# Substitutions in a minibinder for a Streptomyces HEAT repeat-containing protein

Target sequence: MLNRLYLGDVTSDAPSPFERRALELFLDWAAQEEHPDVLTAVLHGLGEHEDPRIEPLGLRFLAHSAPSVRTGVIATLSTVYSERSGRTTFTPEGLNALLVLAQDTGTSVRQAAGYQLAHSLNPDPAVGDTLAGLLDDEDQHTRIWVAFGLAVRDDPRCVEGADKVGPVDDRPSWSWILDAPARYEERRKARGGPTSGE

Starting binder, 87 residues: MTVEEAIMILTVVDDEELSDALADILDEMEDELDEDELKEFAEYFAKRARKRVRRSMIFDSDVDIDAAEEELKKIDSILELSIERRR

Backbone model:
Amino acid sequence: MLNRLYLGDVTSDAPSPFERRALELFLDWAAQEEHPDVLTAVLHGLGEHEDPRIEPLGLRFLAHSAPSVRTGVIATLSTVYSERSGRTTFTPEGLNALLVLAQDTGTSVRQAAGYQLAHSLNPDPAVGDTLAGLLDDEDQHTRIWVAFGLAVRDDPRCVEGADKVGPVDDRPSWSWILDAPARYEERRKARGGPTSGE
Amino acid sequence: MTVEEAIMILTVVDDEELSDALADILDEMEDELDEDELKEFAEYFAKRARKRVRRSMIFDSDVDIDAAEEELKKIDSILELSIERRR
């Protein structure tokens, strides 16, 4: 379940020789590529690798004029995976970039940032507050992901979020995602009285 | 073709052509790589191709989900055939 939503594989082994060749190629390519669609593809390619040069390179494009390139920046952000929690977090600079991109004028940029924030296990209250702000986004997919993220964080604003999603198309995975606020309510009721105060 | 050229082609090819491009590149790389190298090449690029298709399924509101799932199946079949082809 979590691997399907995160898209990532965890690897502890040394990369193959082809992985290293691709990394060096992509680093050089990103530095000189001017076509936005190609640059975006290269940034996504970089994001499939782990190297301390990747995030600083990607962050240089944070204000790029093409929205697709700005979504590519998200792919370059360094992550820290915890096997104990099964979650990933971002560096402070990466998290700040996500919070900036969640306010982007581009609909696709906000959706990508909202998705990544929704799957983050970062305790900074700014993440929860940013997700809650996106509950009013014009894009339905963004509203779906951030309502899900609030529910996973046990944030009671997910209940309001469920109401704001609106009618959805007939996508196979939506039922599980859209039930997350209801599952939050079930957990809250099962814990009994301490948090209800009423 | 070189490994670098293969990487560049697979990076820029359109999503709906990705499995066909992967199959063609693996066939061409048979002349450049031994069996063990070709297996590693195929596994690496199939992994990247799958991630690319899955990313579009999440973020591209125009994507045909059924077609994307078929593309994932094609990529898996290509990898399986490449690994077993030499027998």
């Amino acid at each position: 379940m979590l691997n399907r939503l995160y898209l990532g594989d965890v690897t502890s082994d040394a990369p193959s020789p082809f992985e290293r060749r691709a990394l060096e190629l992509f680093l050089d390519w990103a530095a000189q590529e001017e076509h936005p669609d190609v640059l975006t593809a290269v940034l996504h390619g970089l994001g499939e690798h782990e190297d301390p040069r990747i995030e600083p390179l990607g962050l240089r494009f944070l204000a790029h004029s093409a929205p697709s390139v700005r979504t590519g920046v998200i792919a370059t952000l360094s992550t820290v995976y915890s096997e104990r929690s099964g979650r990933t977090t971002f560096t402070p600079e990466g998290l700040n970039a996500l919070l900036v991109l969640a306010q982007d004028t581009g609909t696709s940029v906000r959706q990508a940032a909202g998705y990544q924030l929704a799957h983050s296990l970062n305790p900074d209250p700014a993440v929860g507050d940013t997700l809650a702000g996106l509950l009013d986004d014009e894009d339905q997919h963004t509203r779906i992901w951030v309502a899900f993220g609030l529910a996973v964080r046990d944030d009671p604003r997910c209940v309001e979020g469920a109401d704001k999603v609106g009618p959805v198309d007939d996508r196979p995975s939506w039922s599980w995602i859209l039930d997350a606020p209801a599952r939050y309510e079930e957990r809250r009721k099962a814990r009994g009285g301490p948090t209800s105060g009423e | 073709m070189t490994v670098e050229e293969a990487i560049m082609i697979l990076t820029v090819v359109d999503d709906e052509e990705l499995s066909d491009a992967l199959a063609d590149i693996l066939d061409e790389m048979e002349d450049e790589l031994d069996e063990d190298e070709l297996k590693e090449f195929a596994e690496y690029f199939a992994k990247r191709a799958r991630k690319r298709v899955r990313r579009s399924m999440i973020f591209d509101s125009d994507v045909d989900i059924d077609a994307a799932e078929e593309e994932l199946k094609k990529i898996d079949s290509i990898l399986e055939l490449s690994i077993e082809r030499r027998r």

The site on this HEAT repeat-containing protein is mostly helical. The binder's first helix lies against a largely hydrophobic patch including target Phe18, Leu25, Phe26 and Trp29, while its third runs from Phe18 past Glu48 to Tyr115. All structures and effects on binding here come from computation, not experiment.

Each variant is built on and compared with the running best, initially the starting binder.

## Threonine 11 to aspartate

Thr11, in the binder's first helix, packs against target Phe26, Trp29, Ala41 and Val42. Does aspartate weaken or strengthen the association?

Prediction: It weakens it greatly. Asp11 hydrogen-bonds to the target's Val42 backbone but loses Trp29. Burying a charge among hydrophobic residues probably costs more than that bond repays.

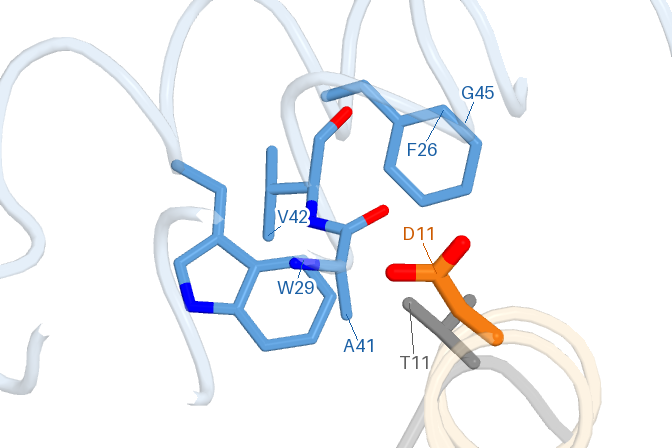
Threonine 11 to aspartate, old side chain gray and new orange, with target Phe26, Trp29, Ala41 and Val42 in blue. In every panel, a dashed line is a polar contact in that particular model; the text follows the consensus of the predictions, so the two can differ.

## Phenylalanine 41 to leucine

Phe41, in the binder's third helix, rests on target Phe18. What does leucine do to affinity?

Prediction: It raises it, and this variant becomes the running best. Leu41 touches the same ring. A smaller hydrophobic side chain may fit more comfortably, though the contacts alone don't explain the gain.

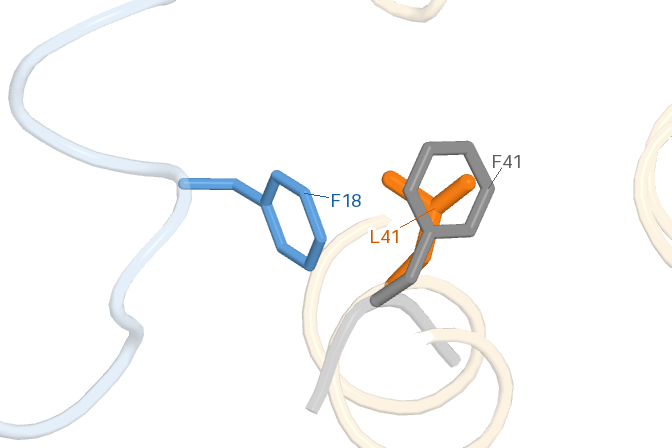
Phenylalanine 41 to leucine, beside target Phe18.

## Glutamate 37 to glycine and leucine 41 to glutamate

In the third helix, Glu37 grazes target Phe18 and Leu41 packs against it. Does this pair of substitutions damage binding?

Prediction: It does, severely, and no reliable bound arrangement emerges. Glycine may loosen the helix, and glutamate is a poor partner for an aromatic face, but their effects cannot be separated.

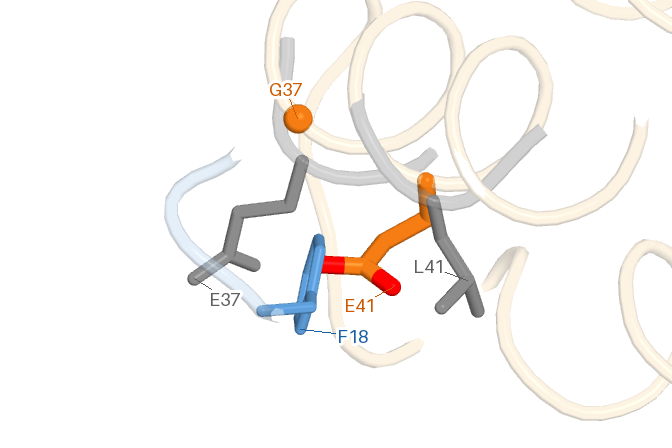
Glutamate 37 to glycine and leucine 41 to glutamate, overlaid on the earlier pose beside target Phe18.

## Methionine 8 to phenylalanine

Met8, in the first helix, contacts target Leu25 and Trp29. Say we put phenylalanine there: gain, loss or no real change in binding?

Prediction: A large loss. Phe8 keeps Trp29 but loses Leu25. A rigid ring probably cannot follow this surface as flexible methionine does.

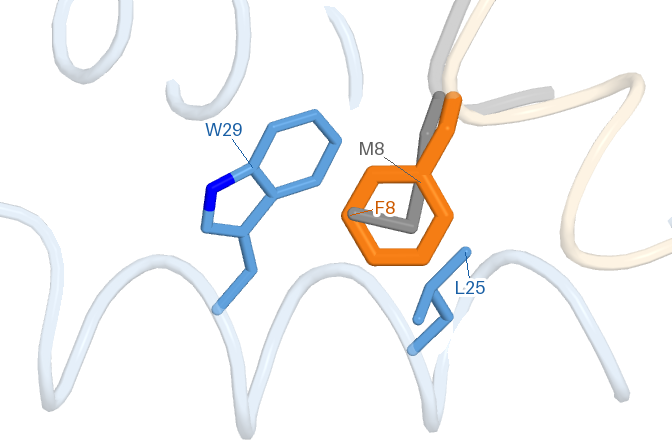
Methionine 8 to phenylalanine, with target Leu25 and Trp29.

## Methionine 8 to leucine and phenylalanine 59 to histidine

Met8 bridges target Leu25 and Trp29. Phe59, ending the third helix, lies against target Gln111, Ala112 and Tyr115, with a backbone hydrogen bond to Gln111. What consequence do these substitutions have?

Prediction: Binding becomes weaker. Leu8 keeps both partners. His59 adds a hydrogen bond to Gln111 but retains packing only with Tyr115. Reduced hydrophobic contact is a plausible cause, though either substitution could be responsible.

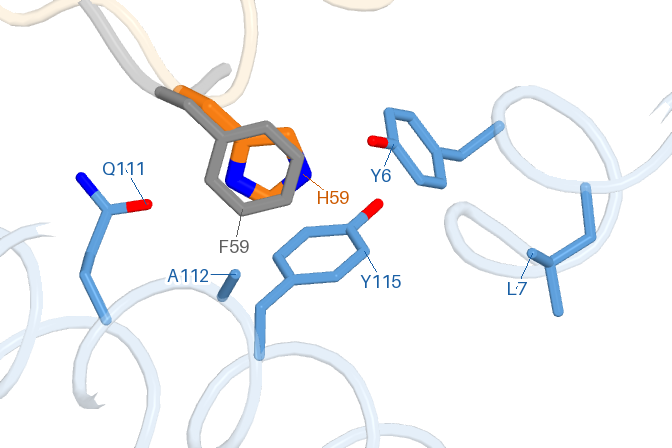
Phenylalanine 59 to histidine, with target Gln111, Ala112 and Tyr115.

## Arginine 48 to histidine

Arg48, in the third helix, touches target Phe26 and forms a salt bridge with target Glu48. Does histidine compromise binding?

Prediction: No, binding is essentially intact. His48 hydrogen-bonds to target Glu19 and Glu48, which may offset the lost salt bridge and Phe26 contact. The running best keeps arginine.

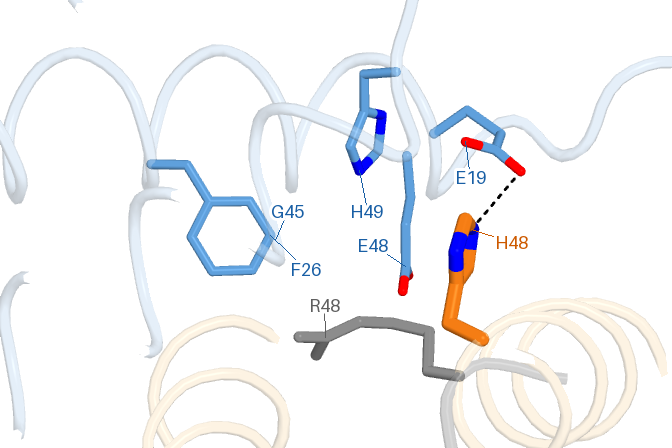
Arginine 48 to histidine, with target Glu19, Phe26 and Glu48.

## Arginine 54 to lysine and serine 56 to arginine

Both positions lie in the third helix, where Arg54 touches target Leu5 and Ser56 has no lasting target contact. Does this variant weaken or strengthen the association?

Prediction: It strengthens it, and both substitutions join Leu41 in the running best. Neither new residue contacts the target consistently, so the contacts offer no explanation, and neither can be credited alone.

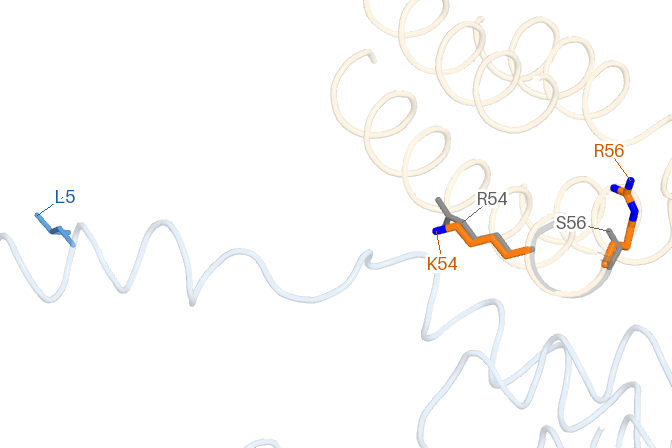
Arginine 54 to lysine and serine 56 to arginine, with target Leu5.

## Glutamate 40 to aspartate

Glu40, in the third helix, sits against target Pro17 and Phe18. What does aspartate do to affinity?

Prediction: Nothing meaningful, and the running best keeps glutamate. Asp40 reaches both residues, suggesting that the extra length is unnecessary.

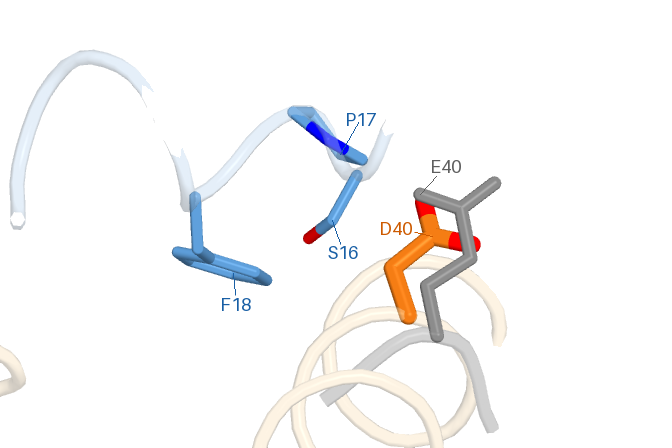
Glutamate 40 to aspartate, with target Pro17 and Phe18.

## Glutamate 4 to lysine

Glu4, in the first helix, forms a salt bridge with target Arg21 and touches Leu25. Does lysine damage binding?

Prediction: It does; binding suffers. Lys4 keeps Leu25, but the salt bridge is gone. Replacing an attraction with two neighboring positive charges is the likely cost.

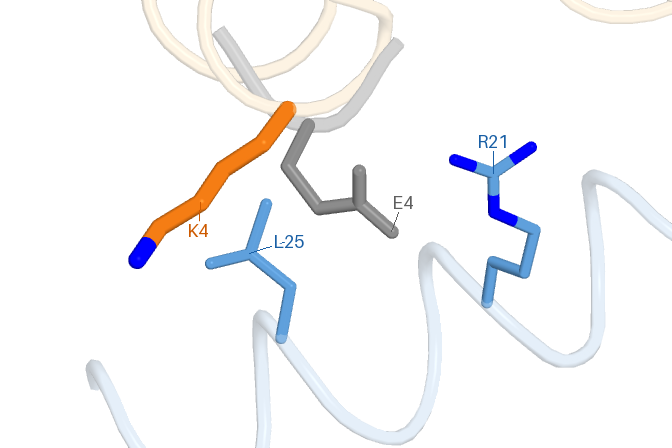
Glutamate 4 to lysine, with target Arg21 and Leu25.

## Glutamate 37 to aspartate

Binder Glu37 only brushes target Phe18. Say we shorten it to aspartate: gain, loss or no real change?

Prediction: No real change, so glutamate stays. Asp37 settles against Phe18 to no evident benefit, perhaps because a small acid offers the ring little hydrophobic surface.

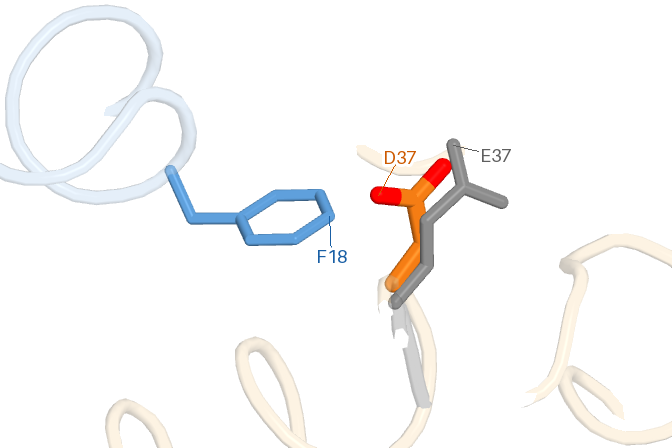
Glutamate 37 to aspartate, beside target Phe18.

## Arginine 48 to tryptophan and phenylalanine 59 to methionine

Binder Arg48 engages target Phe26 and Glu48, while Phe59 meets target Gln111, Ala112 and Tyr115. What consequence does this pair have for binding?

Prediction: Binding becomes much weaker. Trp48 touches target Glu48 without a salt bridge, and Met59 loses Gln111. Binder Lys47 also loses its salt bridge to target Glu19. The lost polar links may matter, but neither substitution is isolated.

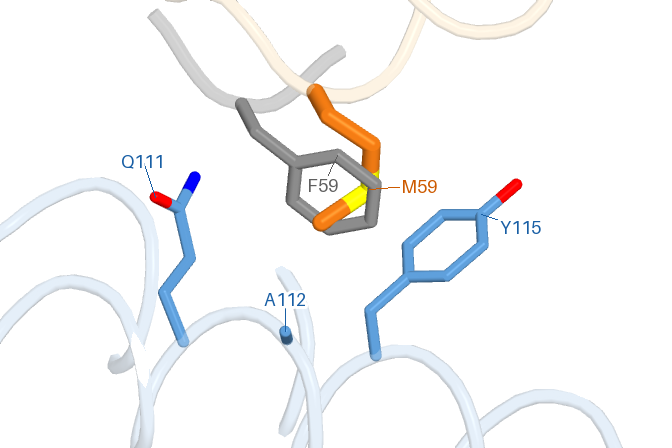
Phenylalanine 59 to methionine, with target Gln111, Ala112 and Tyr115.

## Arginine 55 to isoleucine

Arg55, in the third helix, lies against target His44. Does isoleucine compromise binding?

Prediction: Yes, severely. Ile55 merely skims target Gly47, the binder shifts, and its Ile58 leaves target Tyr115 and Trp145. Arginine's long reach to His44 probably helps seat this end of the helix.

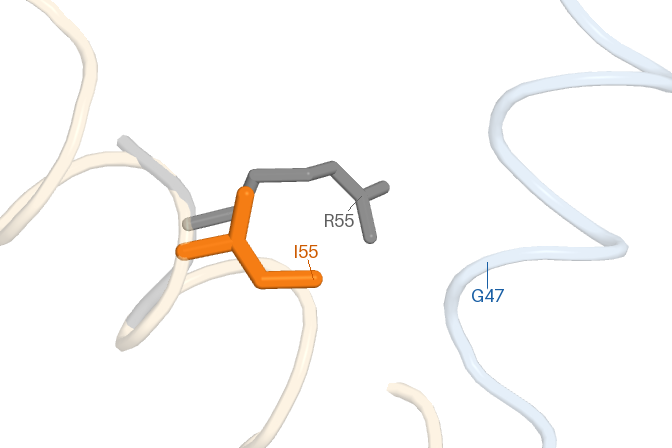
Arginine 55 to isoleucine near target Gly47, with the old binder overlaid on the new pose.

## Methionine 8 to asparagine and lysine 51 to arginine

Met8 spans target Leu25 and Trp29, and Lys51, in the third helix, touches target Glu48. Does this variant weaken or strengthen the association?

Prediction: It weakens it greatly. Arg51 keeps its partner, Asn8 loses Leu25, and binder Phe59 loses its hydrogen bond to target Gln111. A short polar residue on the hydrophobic patch seems the likelier cause, though arginine may contribute.

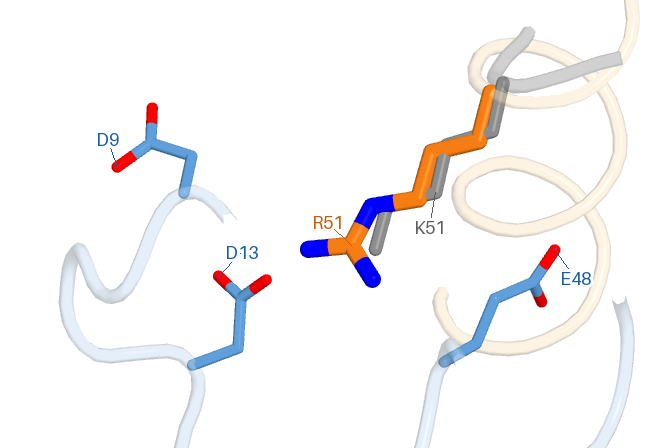
Lysine 51 to arginine, with target Asp9, Asp13 and Glu48.

## Phenylalanine 59 to tryptophan and aspartate 60 to glutamine

Phe59 nestles against target Gln111, Ala112 and Tyr115, and Asp60, in the following loop, grazes target His141. What do these substitutions do to affinity?

Prediction: They lower it. The binder shifts, Trp59 meets target Ile74 instead, and Gln60 finds no stable partner. Tryptophan may be too bulky for the original spot, but the glutamine's part is unknown.

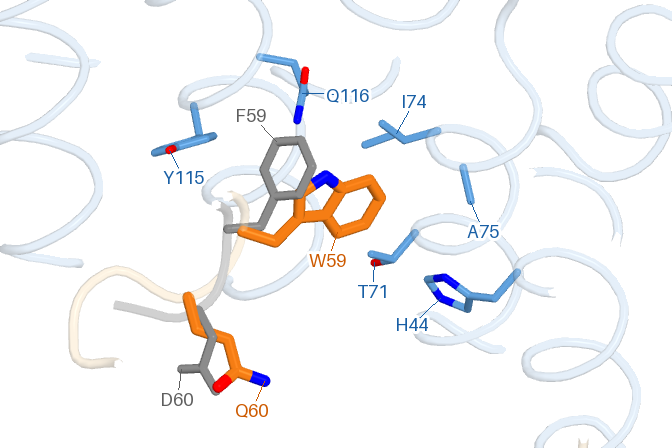
Phenylalanine 59 to tryptophan and aspartate 60 to glutamine, with target Ile74 and Tyr115 and the old binder overlaid on the new pose.

## Tyrosine 44 to lysine

Tyr44, in the third helix, contacts target Ser16, Phe18, Glu19 and Ala22 and hydrogen-bonds to His49. Does lysine damage binding?

Prediction: It does, badly. Lys44 keeps Phe18 and forms a salt bridge with Glu19, but binder Lys47 loses its own bridge to that residue, and the pose moves. Lysine apparently cannot replace a ring that supplies both broad packing and a hydrogen bond.

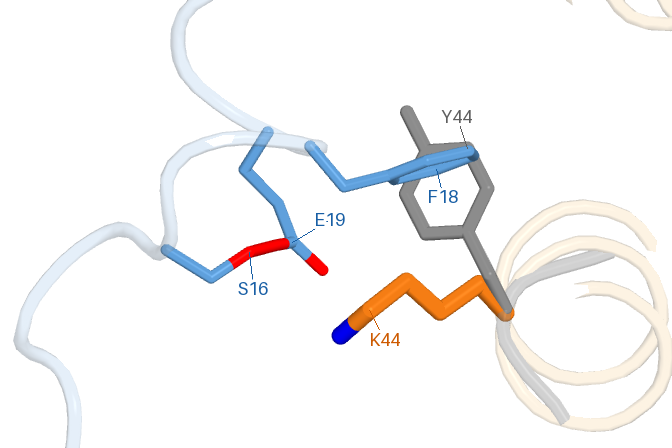
Tyrosine 44 to lysine, with target Ser16, Phe18 and Glu19 and the old binder overlaid on the new pose.

## Glutamate 37 to arginine and arginine 48 to lysine

Binder Glu37 lightly touches target Phe18, and Arg48 contacts target Phe26 and Glu48. Say we make both substitutions: gain, loss or no real change?

Prediction: A large loss, with no dependable bound arrangement. The charge reversal, the shorter lysine or both could be responsible, and there are no reliable contacts to decide between them.

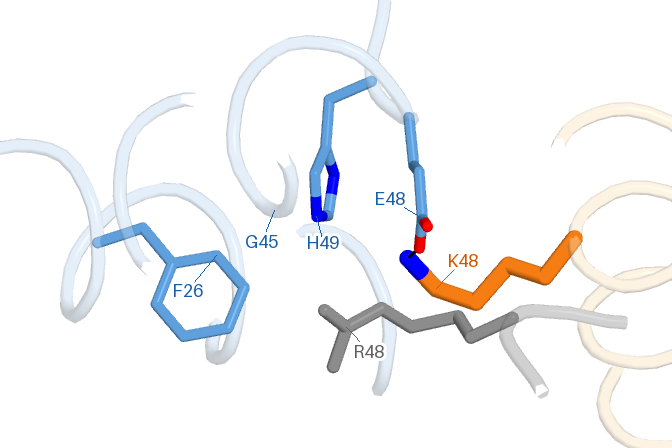
Arginine 48 to lysine, with target Phe26, Glu48 and His49.

## What this target wants from a binder

The best design overall carries phenylalanine 41 to leucine, arginine 54 to lysine and serine 56 to arginine. It is predicted to bind far better than the starting binder, with a confidently modelled interface.

Final sequence: MTVEEAIMILTVVDDEELSDALADILDEMEDELDEDELKELAEYFAKRARKRVKRRMIFDSDVDIDAAEEELKKIDSILELSIERRR

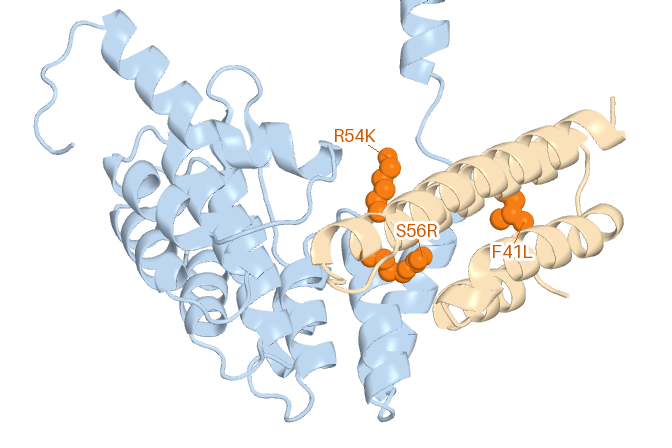
The final complex, target pale blue and binder pale orange, with side chains that differ from the start as orange spheres.

On the binder's first helix, the predictions favor an acid at position 4 facing target Arg21, flexible hydrophobic Met8 across target Leu25 and Trp29, and uncharged Thr11 near target Phe26. Binder Val3, Ile7 and Val12 complete this face but are untested.

On the third helix, they favor leucine over phenylalanine at 41, Tyr44 for packing and hydrogen bonding, and long Arg55 against target His44. Position 48 accepts arginine or histidine, both able to make polar links to target Glu48, and positions 37 and 40 accept either acid. Lys54 and Arg56 are favored as a pair. Phe59 appears worth keeping against target Tyr115, although every replacement comes with a second substitution.

The predictions argue against charge or polarity in the hydrophobic patch, a rigid ring at binder position 8, a positive charge opposite target Arg21, and giving up broad packing for a single new polar bond.